# Nanobody variants against a Helicobacter dihydroneopterin aldolase/epimerase domain-containing protein

Target sequence: MPQSYEIVLENLSTQVIIGTLPSERERAQRVRIEAYICYERDGEAFLDYAQVRESIITHLQQARYYLLEEACDGVVAMLCARFPLITKLTLTLKKPDIFQDCCVGIRKSYP

Starting nanobody (VHH), numbered sequentially: EVQLVESGGGLVQAGGSLRLSCVASGITIINKILAWYRQPPGNERDWVATIYKRYITYADSVKGRFTVSRDNAKNTLYLQMNSLEPEDTATYYCWDVARRIWGQGTLVTVSS

Here is the predicted structure of the unmutated complex.
Amino acid sequence: MPQSYEIVLENLSTQVIIGTLPSERERAQRVRIEAYICYERDGEAFLDYAQVRESIITHLQQARYYLLEEACDGVVAMLCARFPLITKLTLTLKKPDIFQDCCVGIRKSYP
Amino acid sequence: EVQLVESGGGLVQAGGSLRLSCVASGITIINKILAWYRQPPGNERDWVATIYKRYITYADSVKGRFTVSRDNAKNTLYLQMNSLEPEDTATYYCWDVARRIWGQGTLVTVSS
């Protein structure tokens, strides 16, 4: 019988170019990443969380998105296409350093 | 019935180019998450590239050599393959993520 699992990826940080402000286009800022990724395992197949983690980082660093919404859309699309075992996921991208009194971000779920 | 049909495969010498097509029927490709995969002989299917709206991503092994595009009017996804190497030899598939539908595949053979 297939078994369902969820990768829990929390507190991942990386430096990326993201945002619309001139300073944001020129200087990388810290982005905090959370992902909860459901997959089904039948037999020996599994979802390699190291590959998932690296894929997210590499994608964000290369894409240089303007909006967090666009970044969420792009990362979700890439993950779901690259890793066919994924059945659903929730992704949160945050800009922790832009306000002193809160951490703002965007969350997207798939499907 | 929803179908994806790949074409354009063949024999090509190393360094050459080939353009693959994936024609969809029963579904429009607009706003769908679509991917190219390849299966080298005797191996598992490997992810090659993803397209969703304007967001396109590539596996490291093909970045800079392969380009994904689409023609919404023809309901067709393309894979332009340049600077082909023998390790690119594989059956190439297109994949609809949401419906979990594979095409039948098209064979690409790159000779040294």

All structures, and all gains, losses and ties described here, come from computation rather than measurement.

## Tyr52→Phe

Changing Tyr52 in the binder's CDR2 to Phe gave a variant predicted to bind more weakly than the starting design. Tyr52 had rested against the target's helical Ala77. Phe kept that contact and reached target Asp73, which binder Tyr55 no longer touched. The ring thus stayed in place without its hydroxyl, and the contacts did not clearly explain the loss.

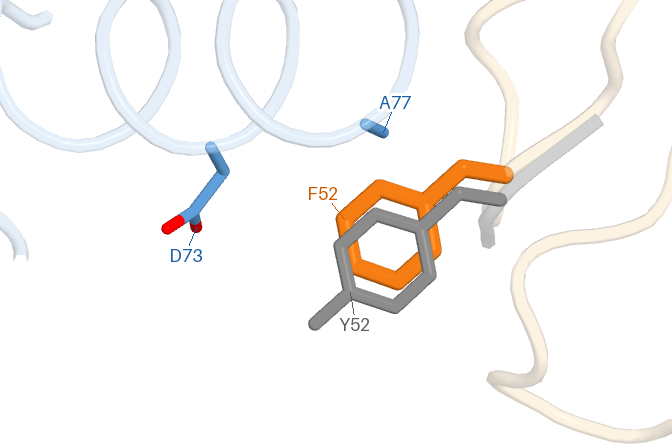
Tyr52→Phe beside target Asp73 and Ala77, with the old side chain in gray, the new one in orange and target residues in blue. Each close-up shows one of several predicted models, with close polar atoms joined by dashes; the description keeps to bonds found in a majority of the models.

## Tyr52→Leu

With Leu at the same position, predicted binding was much weaker. No reliable arrangement of the complex emerged, so the new contacts could not be assessed. A branched aliphatic side chain may have been a poor substitute for a flat ring against target Ala77.

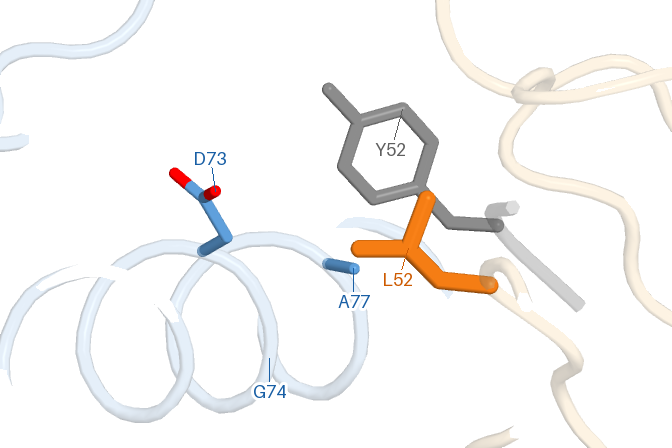
Tyr52→Leu with target Asp73, Gly74 and Ala77.

## Ile33→Val

The CDR1 change Ile33→Val was predicted to weaken binding. Ile had spanned target Ala77 and Tyr110, the latter on a strand, whereas Val, a carbon shorter, reached only Ala77. Binder Thr50 and Tyr52 also left target Ala81 and Ala77, respectively. New polar contacts, including a salt bridge from binder Lys53 to target Glu70, apparently did not make up for the lost nonpolar packing.

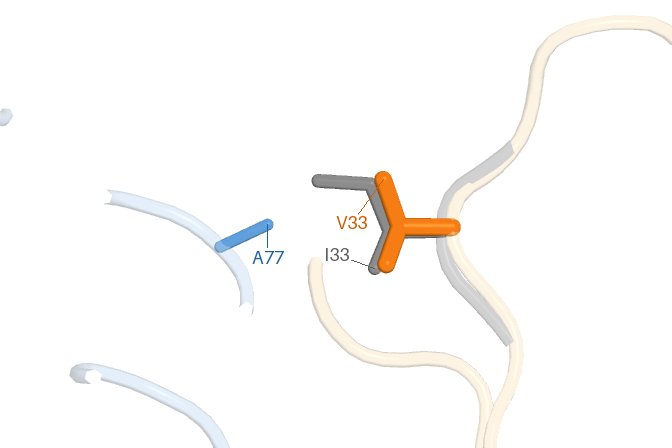
Ile33→Val near target Ala77, with the old binder superimposed on the new pose.

## Ile33→Thr

The Ile33→Thr variant was predicted to bind much more weakly. Like Val, Thr retained target Ala77 but lost Tyr110, and here the binder also shifted on the target. Thr resembles Val in shape but carries a hydroxyl, so the larger penalty suggested that this site favored nonpolar character as well as reach.

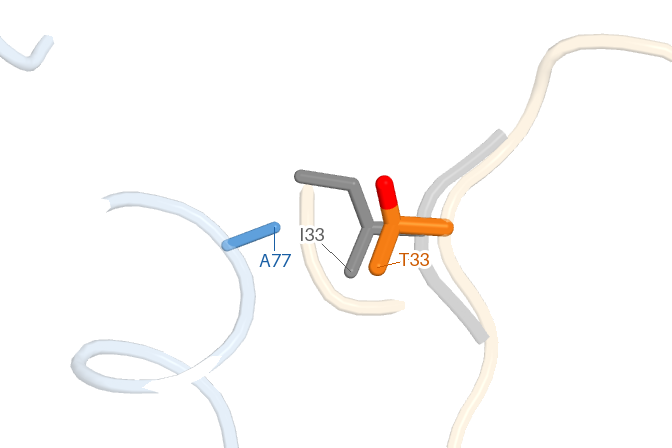
Ile33→Thr near target Ala77, with the old binder overlaid on the new pose.

## Tyr55→Phe

Replacing Tyr55 in CDR2 with Phe led to weaker predicted binding. Tyr had lain against target Tyr65, Glu70, Asp73 and Gly74, while Phe kept only Tyr65 and Glu70. The change retained the ring's bulk but removed its polar tip, perhaps an unfavorable combination beside acidic residues.

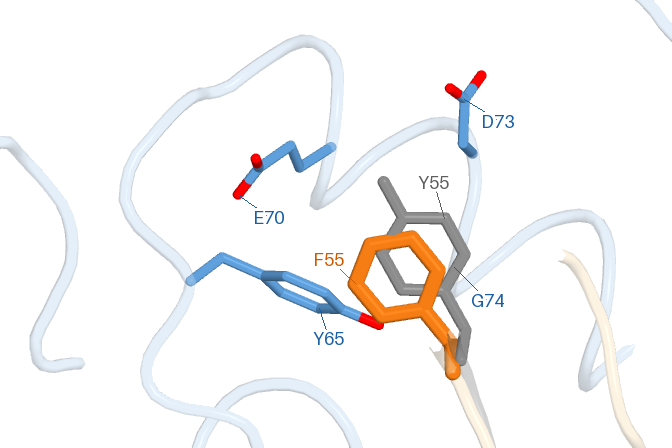
Tyr55→Phe among target Tyr65, Glu70, Asp73 and Gly74.

## Thr50→Ile

Thr50→Ile, also in CDR2, was expected to bind far more weakly. Thr had sat against the target's helical Ala81, but Ile touched Met78 instead and the binder moved. Binder Ile33 lost target Tyr110, and framework Tyr37 lost its hydrogen bond to the backbone of target Arg82. There may have been too little room against the helix for a larger side chain.

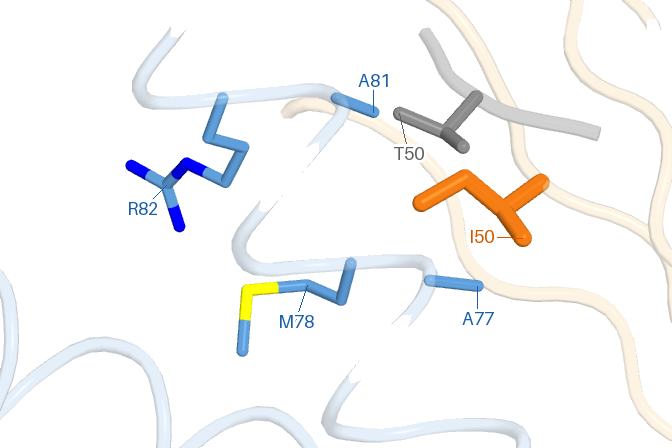
Thr50→Ile with target Ala77, Met78, Ala81 and Arg82.

## Tyr55→Ser

The CDR2 variant Tyr55→Ser was predicted to bind more tightly and became the current lead. Ser exchanged the ring's broad packing for a hydrogen bond to Tyr65 in a target loop. Elsewhere, binder Lys53 formed a salt bridge with target Asp73, and binder Thr50 reached target Ala77. Removing the ring plausibly let CDR2 settle against the helix while preserving a hydroxyl, neither of which Phe had offered.

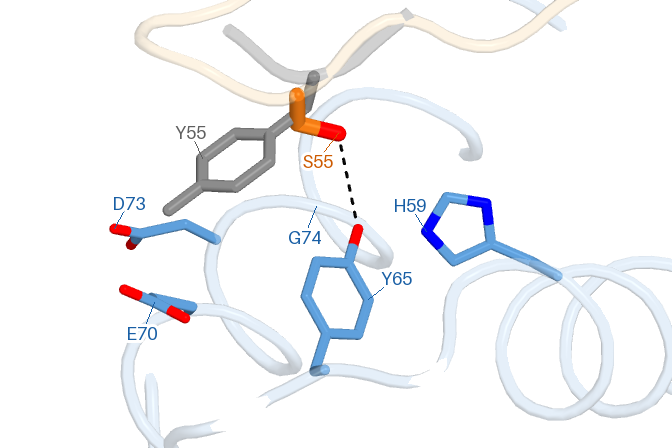
Tyr55→Ser with target His59, Tyr65, Glu70, Asp73 and Gly74.

## Ser55→Asp

Changing the new Ser55 to Asp gave much weaker predicted binding than the current lead. Asp still hydrogen-bonded to target Tyr65 and also packed against it, but the binder lost both the Lys53 salt bridge to target Asp73 and the Thr50 contact with target Ala77. A negative charge near target Glu70 and Asp73 was probably unfavorable, and the bond to Tyr65 was evidently insufficient by itself.

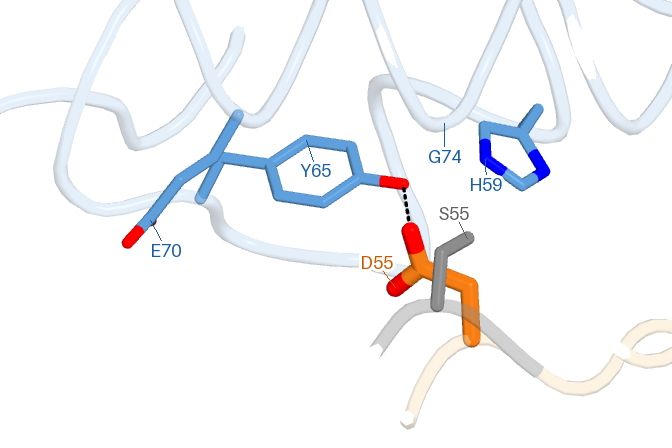
Ser55→Asp with target His59, Tyr65, Glu70 and Gly74.

## Tyr52→Phe with Ser55 present

When made in the current lead, Tyr52→Phe was predicted to bind about as tightly, and Tyr was retained. Both rings lay against target Asp73 and Ala77, and the variant added a hydrogen bond from binder Thr57 to target His59. The hydroxyl appeared dispensable here, although its removal had been costly alongside Tyr55, suggesting that the effect depended on neighboring residues.

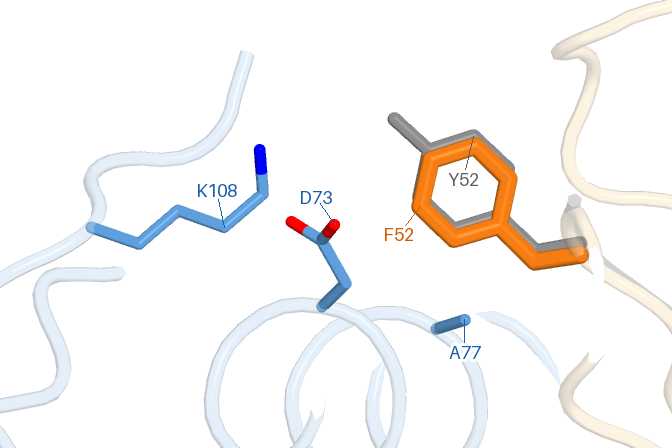
Tyr52→Phe with target Asp73, Ala77 and Lys108.

## Lys53→Met

Lys53→Met in CDR2 was predicted to weaken binding sharply. Lys had paired with target Asp73, despite lying near the like charge of target Lys108. Met, similar in length but uncharged, only grazed Asp73, and binder Thr57 lost contact with target Met78. The salt bridge seemed to be worth more than any relief from repulsion.

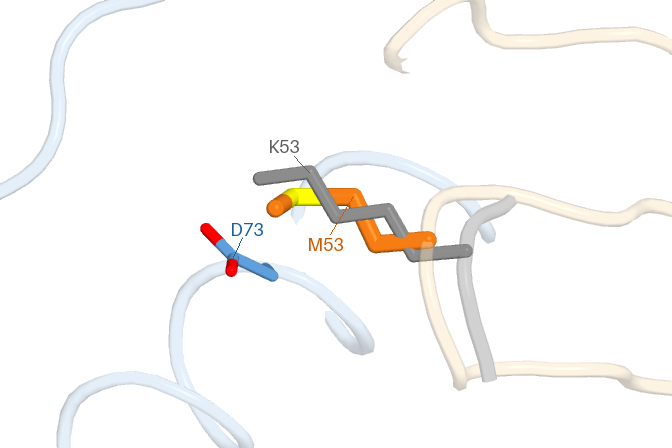
Lys53→Met beside target Asp73.

## Ala98→Gln

With Ala98→Gln in CDR3, the nanobody was predicted to bind more tightly, and this variant became the current lead, retaining Ser55. Ala had scarcely reached target Tyr110, whereas the longer Gln rested against it. Binder Trp95 also gained contact with target Ala81 and Pro84. The added length probably filled space beside the aromatic residue and helped seat CDR3.

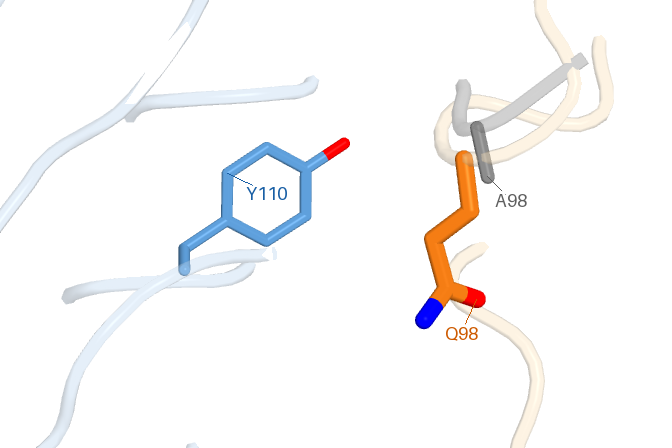
Ala98→Gln beside target Tyr110.

## Ile33→Met

The CDR1 variant Ile33→Met was expected to bind much more weakly than the current lead. Ile had bridged target Ala77 and Tyr110, but the complex with Met could not be modelled with confidence. Together with Val and Thr, this suggested a need for the particular size and branched shape of Ile, beyond hydrophobicity alone.

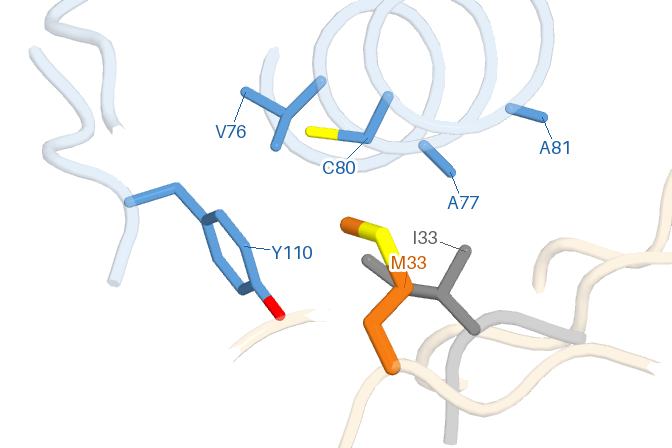
Ile33→Met with target Val76, Ala77, Cys80, Ala81 and Tyr110.

## Trp95→Met

Predicted binding became much weaker when Trp95 in CDR3 was changed to Met. Trp had covered target Ala81 and the loop residue Pro84, while Met made no persistent contact with the target. Binder Trp47 also parted from target Arg82, and the salt bridge from binder Lys53 to target Asp73 disappeared. The broad, rigid indole may therefore have helped position the whole binder.

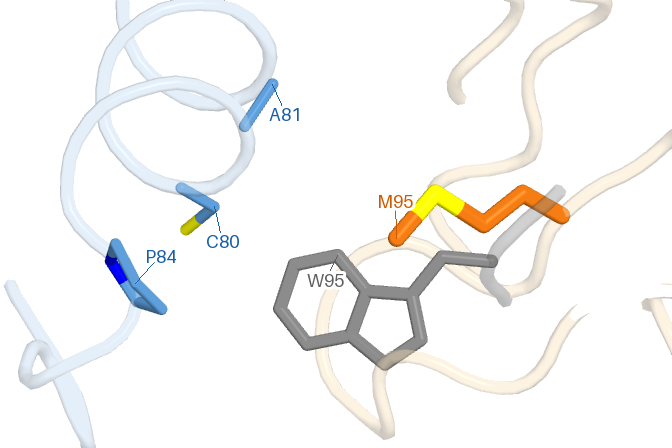
Trp95→Met with target Cys80, Ala81 and Pro84.

## Gln98→Met

The CDR3 change Gln98→Met was predicted to make the nanobody bind more weakly. Met kept Gln's contact with target Tyr110 and added Cys80 and Thr87, but the binder shifted. Its Tyr37 lost the hydrogen bond to the backbone of target Ala81, and its Trp47 and Thr50 left target Arg82 and Ala77, respectively. The more hydrophobic side chain seemingly gained local packing at the expense of the wider fit.

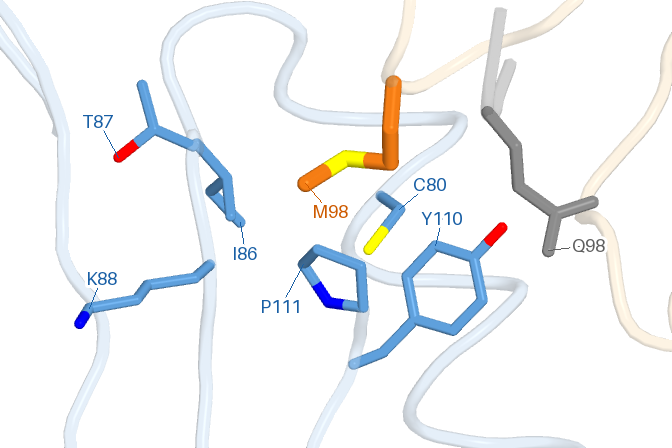
Gln98→Met with target Cys80, Ile86, Thr87, Lys88, Tyr110 and Pro111.

## Thr50→Trp

Thr50→Trp in CDR2 yielded far weaker predicted binding. In the current lead, Thr fitted against target Ala77 and Ala81, but no dependable binding mode was found for Trp. As with Ile, the likely cause was excess bulk where the binder closely approached the helix.

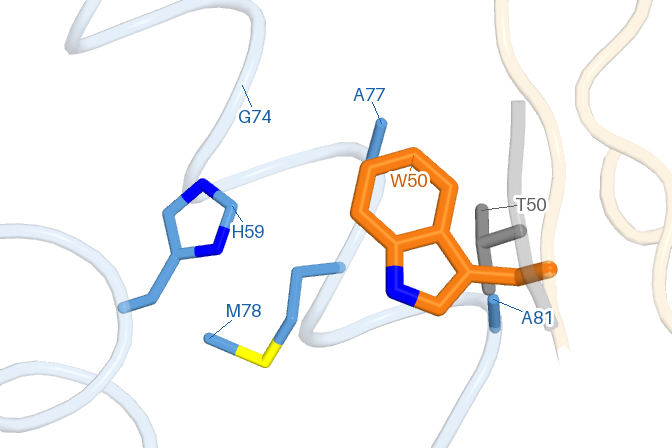
Thr50→Trp with target His59, Gly74, Ala77, Met78 and Ala81.

## Tyr52→Trp

The CDR2 variant Tyr52→Trp was predicted to bind much more weakly. Tyr had lain against target Asp73 and Ala77, whereas the placement of the Trp variant remained uncertain. Considered alongside Leu and Phe, the result suggested that the site suited a six-membered aromatic ring but not the larger indole.

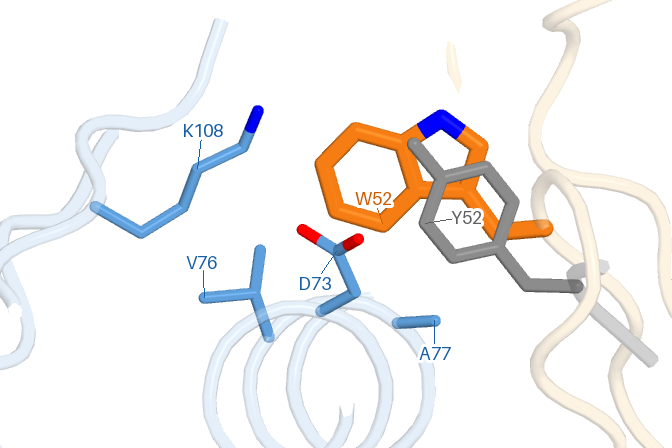
Tyr52→Trp with target Asp73, Val76, Ala77 and Lys108.

## Final design and target preferences

The best design overall carried Tyr55→Ser/Ala98→Gln. It was predicted to bind much more tightly than the starting nanobody, and its interface was modelled with confidence.

Final sequence: EVQLVESGGGLVQAGGSLRLSCVASGITIINKILAWYRQPPGNERDWVATIYKRSITYADSVKGRFTVSRDNAKNTLYLQMNSLEPEDTATYYCWDVQRRIWGQGTLVTVSS

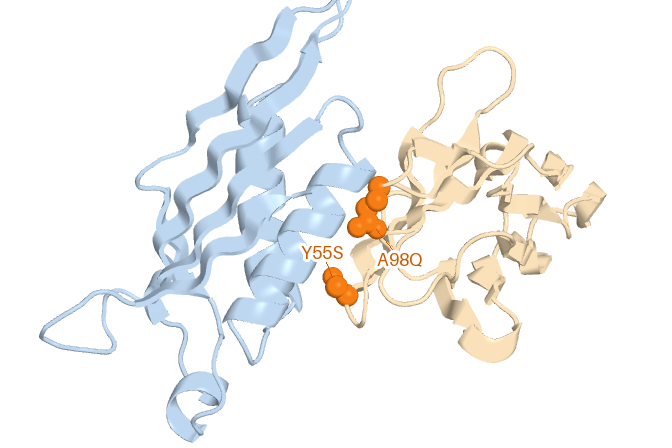
The final complex, with the target in pale blue, the binder in pale orange and the side chains changed by Tyr55→Ser/Ala98→Gln as orange spheres.

The predictions favored a close fit along the target helix from Asp73 to Arg82, especially over the small Ala77 and Ala81. On the binder, this called for a compact Thr at 50, Ile at 33 to span target Ala77 and Tyr110, and Trp at 95 to cover target Ala81 and Pro84. Position 52 preferred Tyr, with Phe comparable once Ser55 was present. Around this core, the favored residues were a positive Lys53 opposite target Asp73, a small, neutral Ser55 hydrogen-bonding to target Tyr65, and a long, polar Gln98 against target Tyr110.

Other modelled contacts came from binder positions that were never varied, so their preferences remained untested. Tyr37 bonded to the backbone of target Ala81, and Arg100 to that of target Pro84 and Ile86. Binder Trp47, Thr57 and Lys63 met target Arg82, Met78 and Gln62, respectively, and binder Val97 lay against target Cys80 and Ala81.

The predictions disfavored added bulk at binder positions 50 and 52, a ring or negative charge at 55, loss of the charge at 53 or of the aromatic rings at 52 and 95, and shorter, polar or unbranched replacements at 33. They also argued against extra local contacts, such as those of Met98, when these came with a loss of the established fit along the helix.